Client: What is the target?

Consultant: It is endonuclease YncB, a thermonuclease-family protein from Alphaproteobacteria. The site combines an exposed helix face with neighboring strands.

Client: Here is the target sequence: MKKLLLILILGFLTSNTSFADSLRVVDGDTIVLNGEKIRFSGIDTPELKQTCMQEDQEVGCGMSAKMLLVKKIGNNTPKCISEGKDVYKRTLAECFVNGESLSKFLVRSGYAFAYRKYSTKFVKDEEFARANKLGMWAMMFQYPWDFRKAS

And my starting 65-residue minibinder: MDDELTQEEDQLYIKMGEIAKEKGLSRKAMNVVQKFFFKVYKDKDKTTEEKLKGFEDYVEEVKKQ

In silico complex, binder last:
């Protein structure tokens, strides 16, 4: 009797002691997690203000990439494996939600590109998205690195 | 980056996407959501609820076309 009452009370108290994480999604390949700026390694997403052409209509494919990431994360906290820092002091990382790589997910959805100059890790995932005409592969688009040069 | 969205603006966009889906706006929904979102997201004289109500009305008008 007394042990069951204590277990119920302790269960309620411990379930209410979790720390809240701080997460901000900047764009499709950049987040701020607990104050740390993280750049997803080995991929590139359209810039936030970048547009594409879908069935003769202009769409914000950069916004679409960001919001797909926001939706995929949901209320979860990404677990990131650091690979170093870039020249802007961002942590380069691969981040996971429920054991699934966010970078792999974005590339396979057709809203991120394998950044071959720096990694071949996601090339097969990009080939999948391209072969299936997923996301931006069904649009007219510039690669993010070409958009940045023109801007 | 000076064009970052706030978390509140992110959630406004997501909720507009949900409304569009619930009301059966399938093709071109991305363009419809984005056009309206960029029209209203910086409007400080409107609450999130007012922006969403305006979007609901807009979706109904688009469906008549």
């Amino acid at each position: 009797m007394k042990k069951l009452l204590l277990i119920l009370i302790l269960g309620f108290l411990t379930s209410n002691t979790s720390f809240a994480d701080s997460l901000r999604v900047v764009d499709g390949d950049t987040i701020v997690l607990n104050g740390e700026k993280i750049r997803f390694s080995g991929i590139d997403t359209p810039e936030l203000k970048q547009t594409c052409m879908q069935e003769d209509q202009e769409v914000g494919c950069g916004m679409s990439a960001k919001m797909l990431l926001v939706k995929k994360i949901g209320n979860n906290t990404p677990k990131c494996i650091s690979e170093g820092k870039d020249v802007y002091k961002r942590t380069l990382a691969e981040c996971f939600v429920n054991g699934e790589s966010l970078s792999k997910f974005l590339v396979r959805s057709g809203y991120a590109f394998a950044y071959r100059k720096y990694s071949t890790k996601f090339v097969k995932d990009e080939e999948f998205a391209r072969a299936n005409k997923l996301g931006m592969w069904a649009m007219m688009f510039q690669y993010p690195w070409d958009f940045r040069k023109a801007s | 980056m000076d064009d970052e969205l706030t978390q509140e603006e992110d959630q406004l966009y997501i909720k507009m996407g949900e409304i569009a889906k619930e009301k059966g706006l399938s093709r071109k929904a991305m363009n419809v959501v984005q056009k309206f979102f960029f029209k209203v997201y910086k409007d400080k004289d409107k609450t999130t609820e007012e922006k969403l109500k305006g979007f609901e009305d807009y979706v109904e008008e688009v469906k008549k076309q």

How do they meet?

Consultant: Every structure and outcome here rests on a model's assessment of the interface, with nothing measured in a lab. Binder L5, Y13, I14 and F38 cover the target helix's M63 and M67, while binder M30 lies against target V59 and S64. Binder E4 and D10 form salt bridges with target R24 and K66, respectively. Binder L5, Q7, N31 and Q34 hydrogen-bond to the strands.

Client: What happens with E4W/Q34R?

Consultant: It is predicted to diminish binding sharply. Tryptophan cannot keep E4's salt bridge with target R24, and arginine may be too long to reproduce Q34's hydrogen bonds to target S64 and the G60 backbone. The model cannot place this design reliably, and either substitution could be responsible.

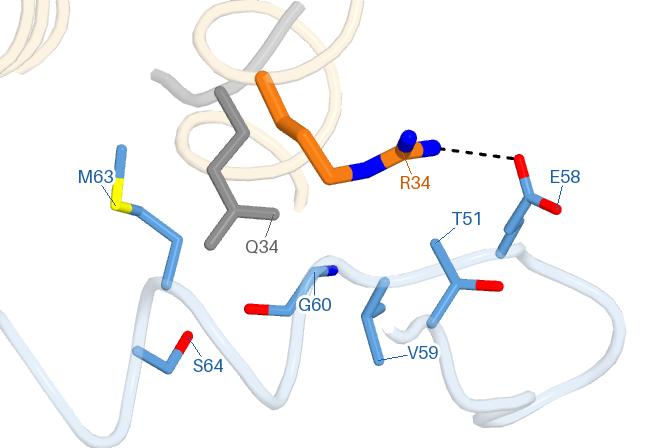
Binder Q34R is shown near target V59, G60 and S64, with the old side chain gray, the new one orange and target residues blue. Only one of the repeated predictions is pictured each time, with dashes for its possible hydrogen bonds; the description keeps to bonds found in a majority of the models.

Client: What about I14K/R27E?

Consultant: That is expected to hurt. Binder I14 rests against target M67, whereas R27 only grazes target E55. No dependable arrangement emerges, but a charge beside methionine and an acid near another acid are both plausible costs.

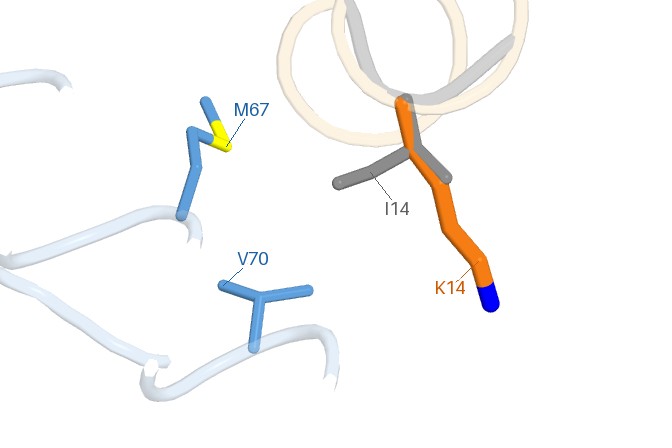
Binder I14K appears beside target M67 and V70, with the variant overlaid on the earlier design's pose.

Client: And I14T/F38Y?

Consultant: This design is far less likely to bind, by the model, and its placement is uncertain. Binder I14 and F38 cover target M67 and M63, respectively. Both substitutions bring a hydroxyl to a greasy contact, which may be costly to bury.

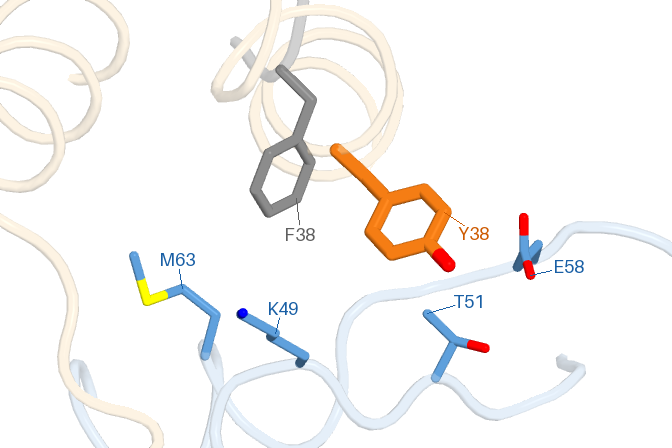
Binder F38Y is shown with target K49, T51, E58 and M63.

Client: How does K28L fare?

Consultant: It is predicted to be harmless, without a clear gain. Leucine sits against target Q57, which the lysine only brushes, while binder E4 loses its contact with target V26. Touching that polar side chain apparently adds little, and the starting design remains the current lead.

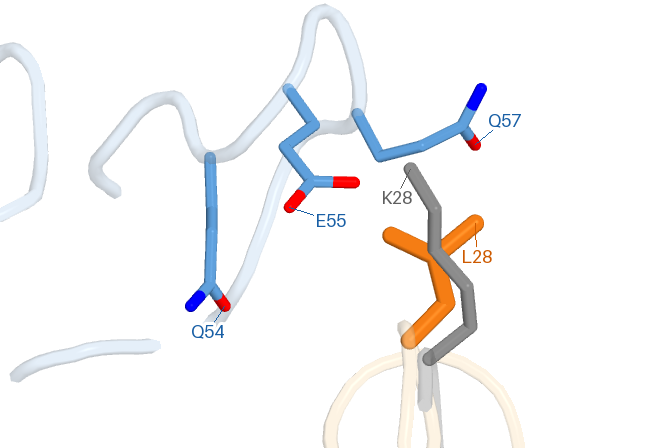
Binder K28L is shown with target Q54, E55 and Q57.

Client: What does S26G do?

Consultant: Predicted binding is about unchanged, so it is not kept. Neither residue at this position in the binder's second helix touches the target consistently. Binder M1 gains a contact with target L48, with no evident benefit.

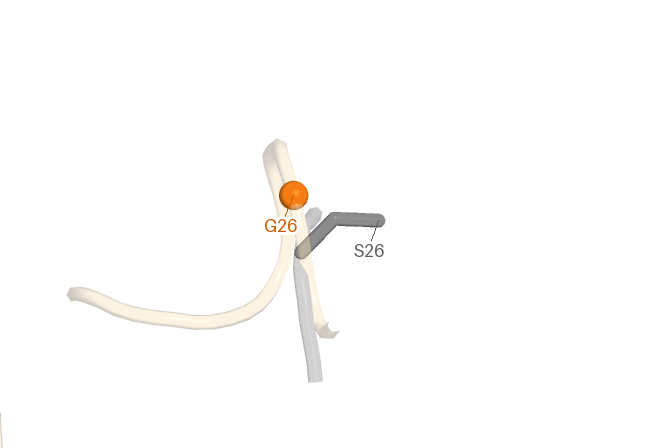
Binder S26G is shown with no target residue near enough to draw.

Client: What about L5Y/Y13R?

Consultant: The pair is predicted to be very harmful. Binder L5 touches target M63 and hydrogen-bonds through its backbone to target R24, while Y13 spans both methionines. The model finds no convincing fit afterward. Tyrosine may crowd position 5, or arginine may suit the nonpolar patch poorly.

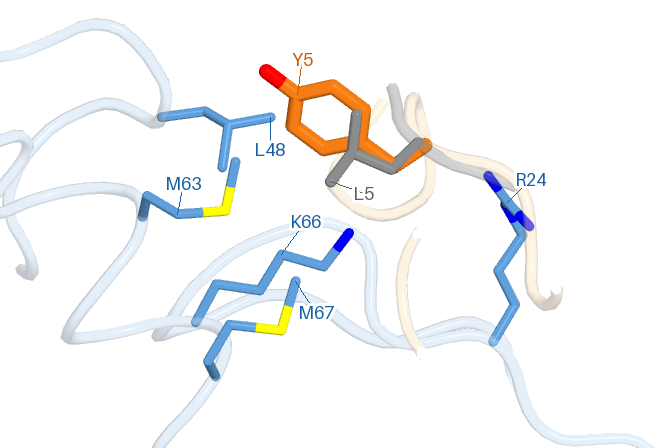
Binder L5Y appears near target R24, M63 and K66, with the variant overlaid on the earlier design's pose.

Client: And I14L?

Consultant: It is predicted to boost binding, and this design becomes the current lead. Leucine keeps the contact with target M67 and also reaches K71. It is similarly hydrophobic but branches farther from the backbone, which probably fits this helix face better.

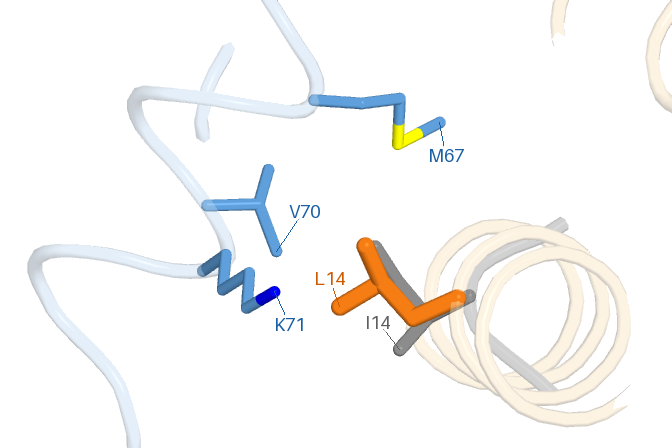
Binder I14L is shown with target M67, V70 and K71.

Client: What comes of G17E/R27K?

Consultant: It is expected to help greatly, so both substitutions join I14L in the current lead. The contacts do not explain why. Position 17 has no stable target contact either way, and R27, which in the I14L design forms a salt bridge with target E55, becomes a lysine that just skims target Q54. Replacing glycine may steady the binder's first helix, but neither substitution is tested alone.

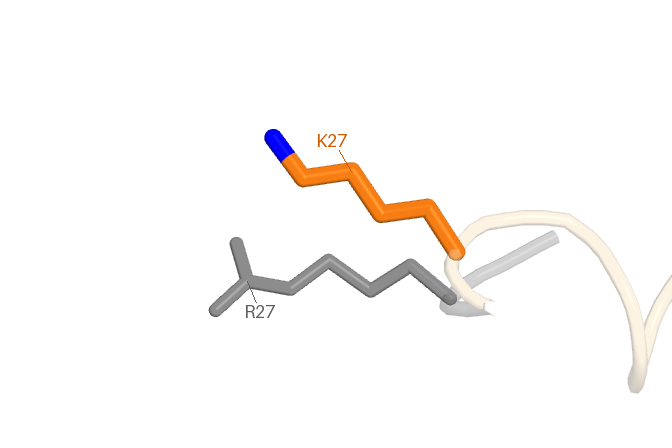
Binder R27K is shown with the old binder overlaid on the new pose and no target residue near enough to draw.

Client: How about D10V/K23F?

Consultant: The model makes it much less likely to bind. Valine still touches target M67 but gives up D10's salt bridge with K66, and position 23 has no lasting target contact before or after. The binder shifts: E17 pairs with target K71, but Y13 leaves target M63 and L14 leaves target V70. The original salt bridge may help keep the helices aligned.

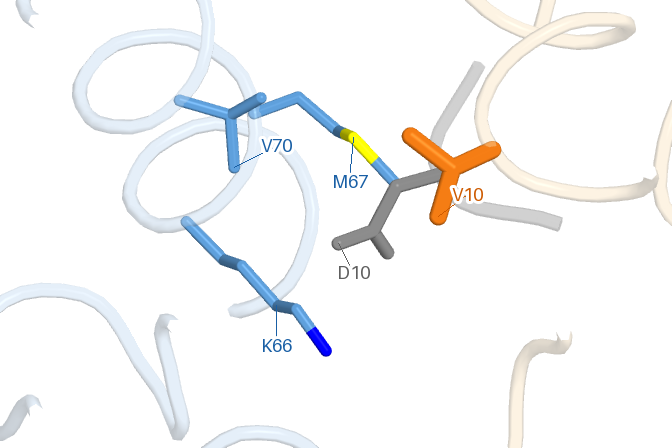
Binder D10V is shown with target K66, M67 and V70.

Client: And D10M/L52V?

Consultant: This is expected to hurt badly. Methionine reaches target L23 and V70 in place of the K66 salt bridge, while position 52, in the binder's third helix, stays out of contact. The binder shifts here too, gaining backbone hydrogen bonds near its N-terminus but pulling Y13 off target M63 and L14 off target M67. Both designs suggest that D10 matters, though neither isolates it.

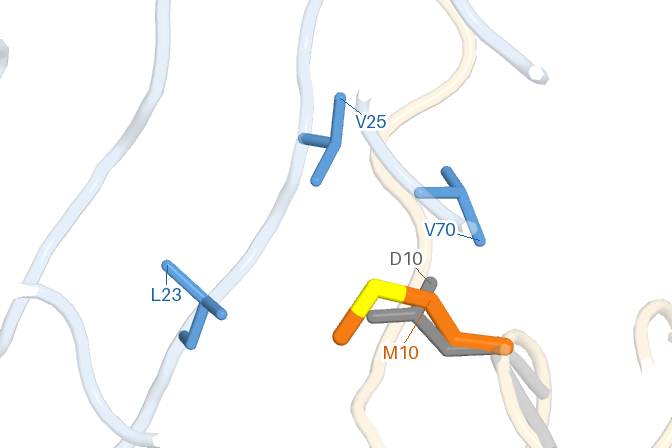
Binder D10M appears with target L23, V25 and V70, with the old binder overlaid on the new pose.

Client: What does Q7N/M30I do?

Consultant: It is predicted to be helpful, and both substitutions enter the current lead. Just before this change, Q7 no longer holds a steady contact; the shorter asparagine hydrogen-bonds to target R24 and the L23 backbone. Isoleucine keeps M30's contact with target V59 but drops S64 and M139, and binder K27 gains a backbone hydrogen bond to target Q54. The added polar bonds may outweigh the reduced packing, though the credit belongs to the pair.

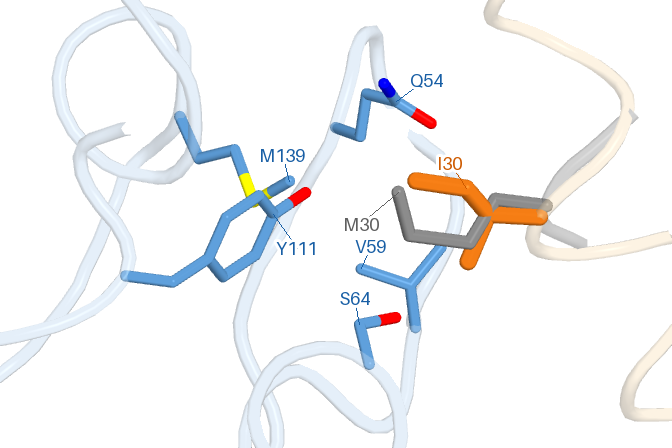
Binder M30I is shown with target Q54, V59, S64 and M139.

Client: What about Y13V/N31H?

Consultant: It is predicted to diminish binding greatly. Valine touches target M67 but no longer reaches M63. Histidine lies against target E58 and V59 without N31's hydrogen bond to the E58 backbone. Binder K27 and I30 also lose their contacts, so both helices may be less well seated.

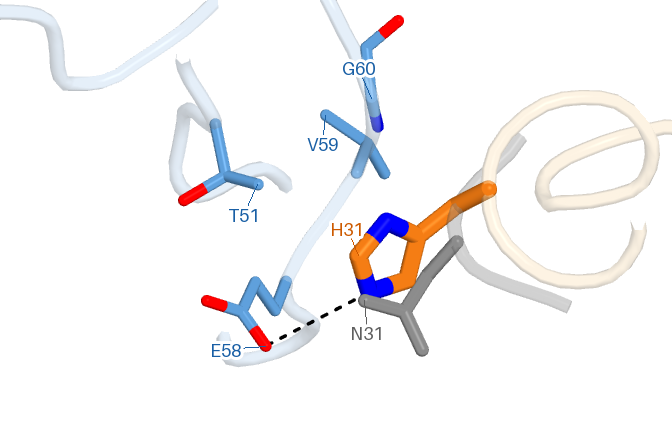
Binder N31H appears with target E58, V59 and G60, with the old binder overlaid on the new pose.

Client: How does I30A/Q34A fare?

Consultant: That design is far less likely to bind, by the model. Neither alanine maintains a target contact, so I30's packing against target V59 disappears along with Q34's hydrogen bonds to target G60 and S64. Methyl groups seem too short to anchor this stretch of the second helix.

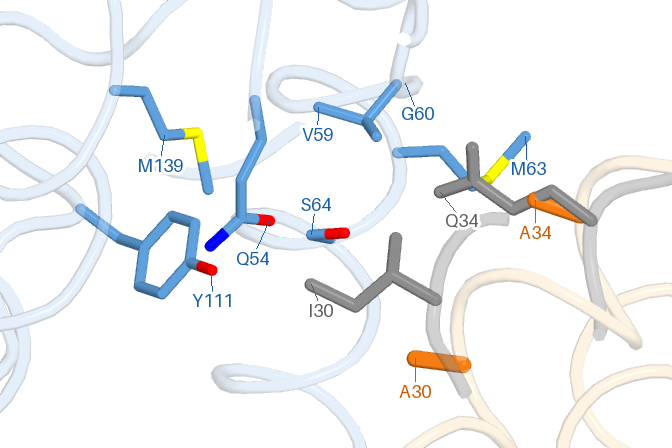
Binder I30A/Q34A is shown with target V59, G60, M63 and S64.

Client: And L14E?

Consultant: This substitution alone is predicted to be very harmful. Binder L14 nestles among target M67, V70 and K71, and with glutamate there the model cannot settle on a placement. Although the lysine might look like a charge partner, this spot appears to want nonpolar packing, consistent with the designs containing I14K and I14T.

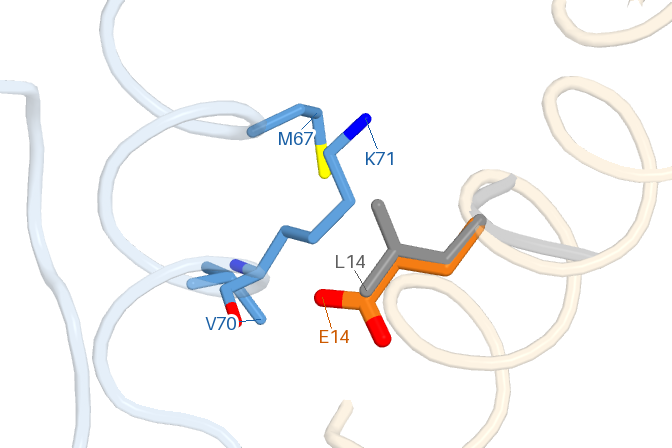
Binder L14E appears with target M67, V70 and K71, with the variant overlaid on the earlier design's pose.

Client: What happens with D10Y/Y13I?

Consultant: It is expected to hurt a great deal. It removes both the acid that pairs with target K66 and the ring that covers target M63 and M67. Either loss could matter, but there is no trustworthy structure to show what the replacements do.

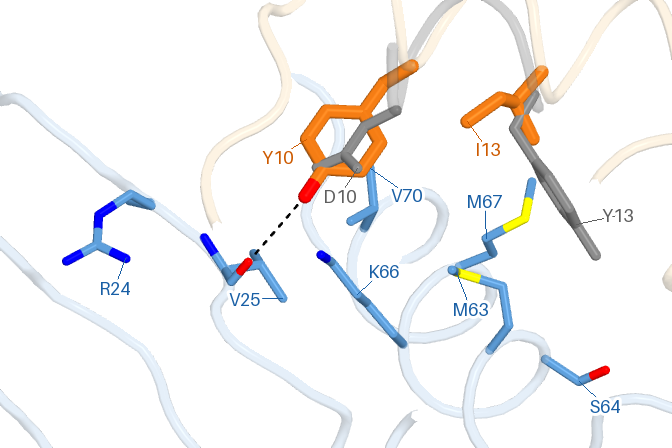
Binder D10Y/Y13I is shown with target M63, K66, M67 and V70.

Client: And Y13F?

Consultant: It is predicted to diminish binding sharply. Phenylalanine still touches target M63 and M67, so the local contacts do not explain the drop. Elsewhere, binder D10, K27 and I30 lose contacts with target V70, Q54 and V59, respectively, and binder K21 approaches the like-charged target K71. The tyrosine hydroxyl may influence how the binder sits, although no target hydrogen bond is evident for it.

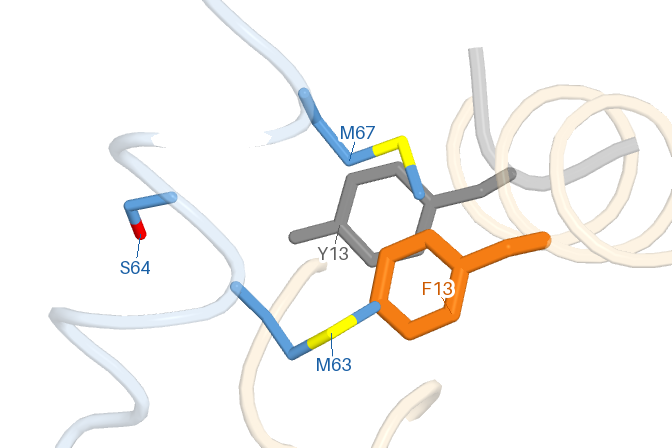
Binder Y13F is shown with target M63, S64 and M67.

Client: Which design comes out best overall?

Consultant: The one carrying Q7N/I14L/G17E/R27K/M30I. By the model, it is far more likely to bind than the starting design, and its interface is predicted with confidence.

Its sequence is: MDDELTNEEDQLYLKMEEIAKEKGLSKKAINVVQKFFFKVYKDKDKTTEEKLKGFEDYVEEVKKQ

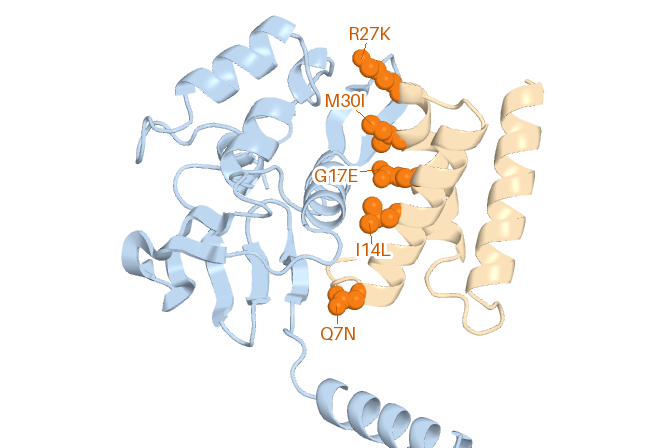
The whole final complex shows the target in pale blue and the binder in pale orange, with side chains that differ from the start as orange spheres.

Client: So what does this target want from a binder?

Consultant: The predictions favor nonpolar cover over target M63, M67 and V70, supplied by binder L5, Y13, L14 and F38. The clearest evidence is for leucine at 14, over isoleucine and especially glutamate, and for tyrosine at 13, where even phenylalanine falls well short.

Around that patch, they favor aspartate at binder position 10 facing target K66, and amide side chains at 7, 31 and 34 that hydrogen-bond to the target backbone at L23, E58 and G60. Binder I30 supplies a hydrophobic contact with target V59, and E17 with K27 is favored for reasons that remain unclear. These preferences come from paired substitutions, so each is less certain individually.

The predictions argue against putting charges at binder positions 13 and 14, trading D10's salt bridge for hydrophobic bulk, or trimming positions 30 and 34 until they no longer reach the target.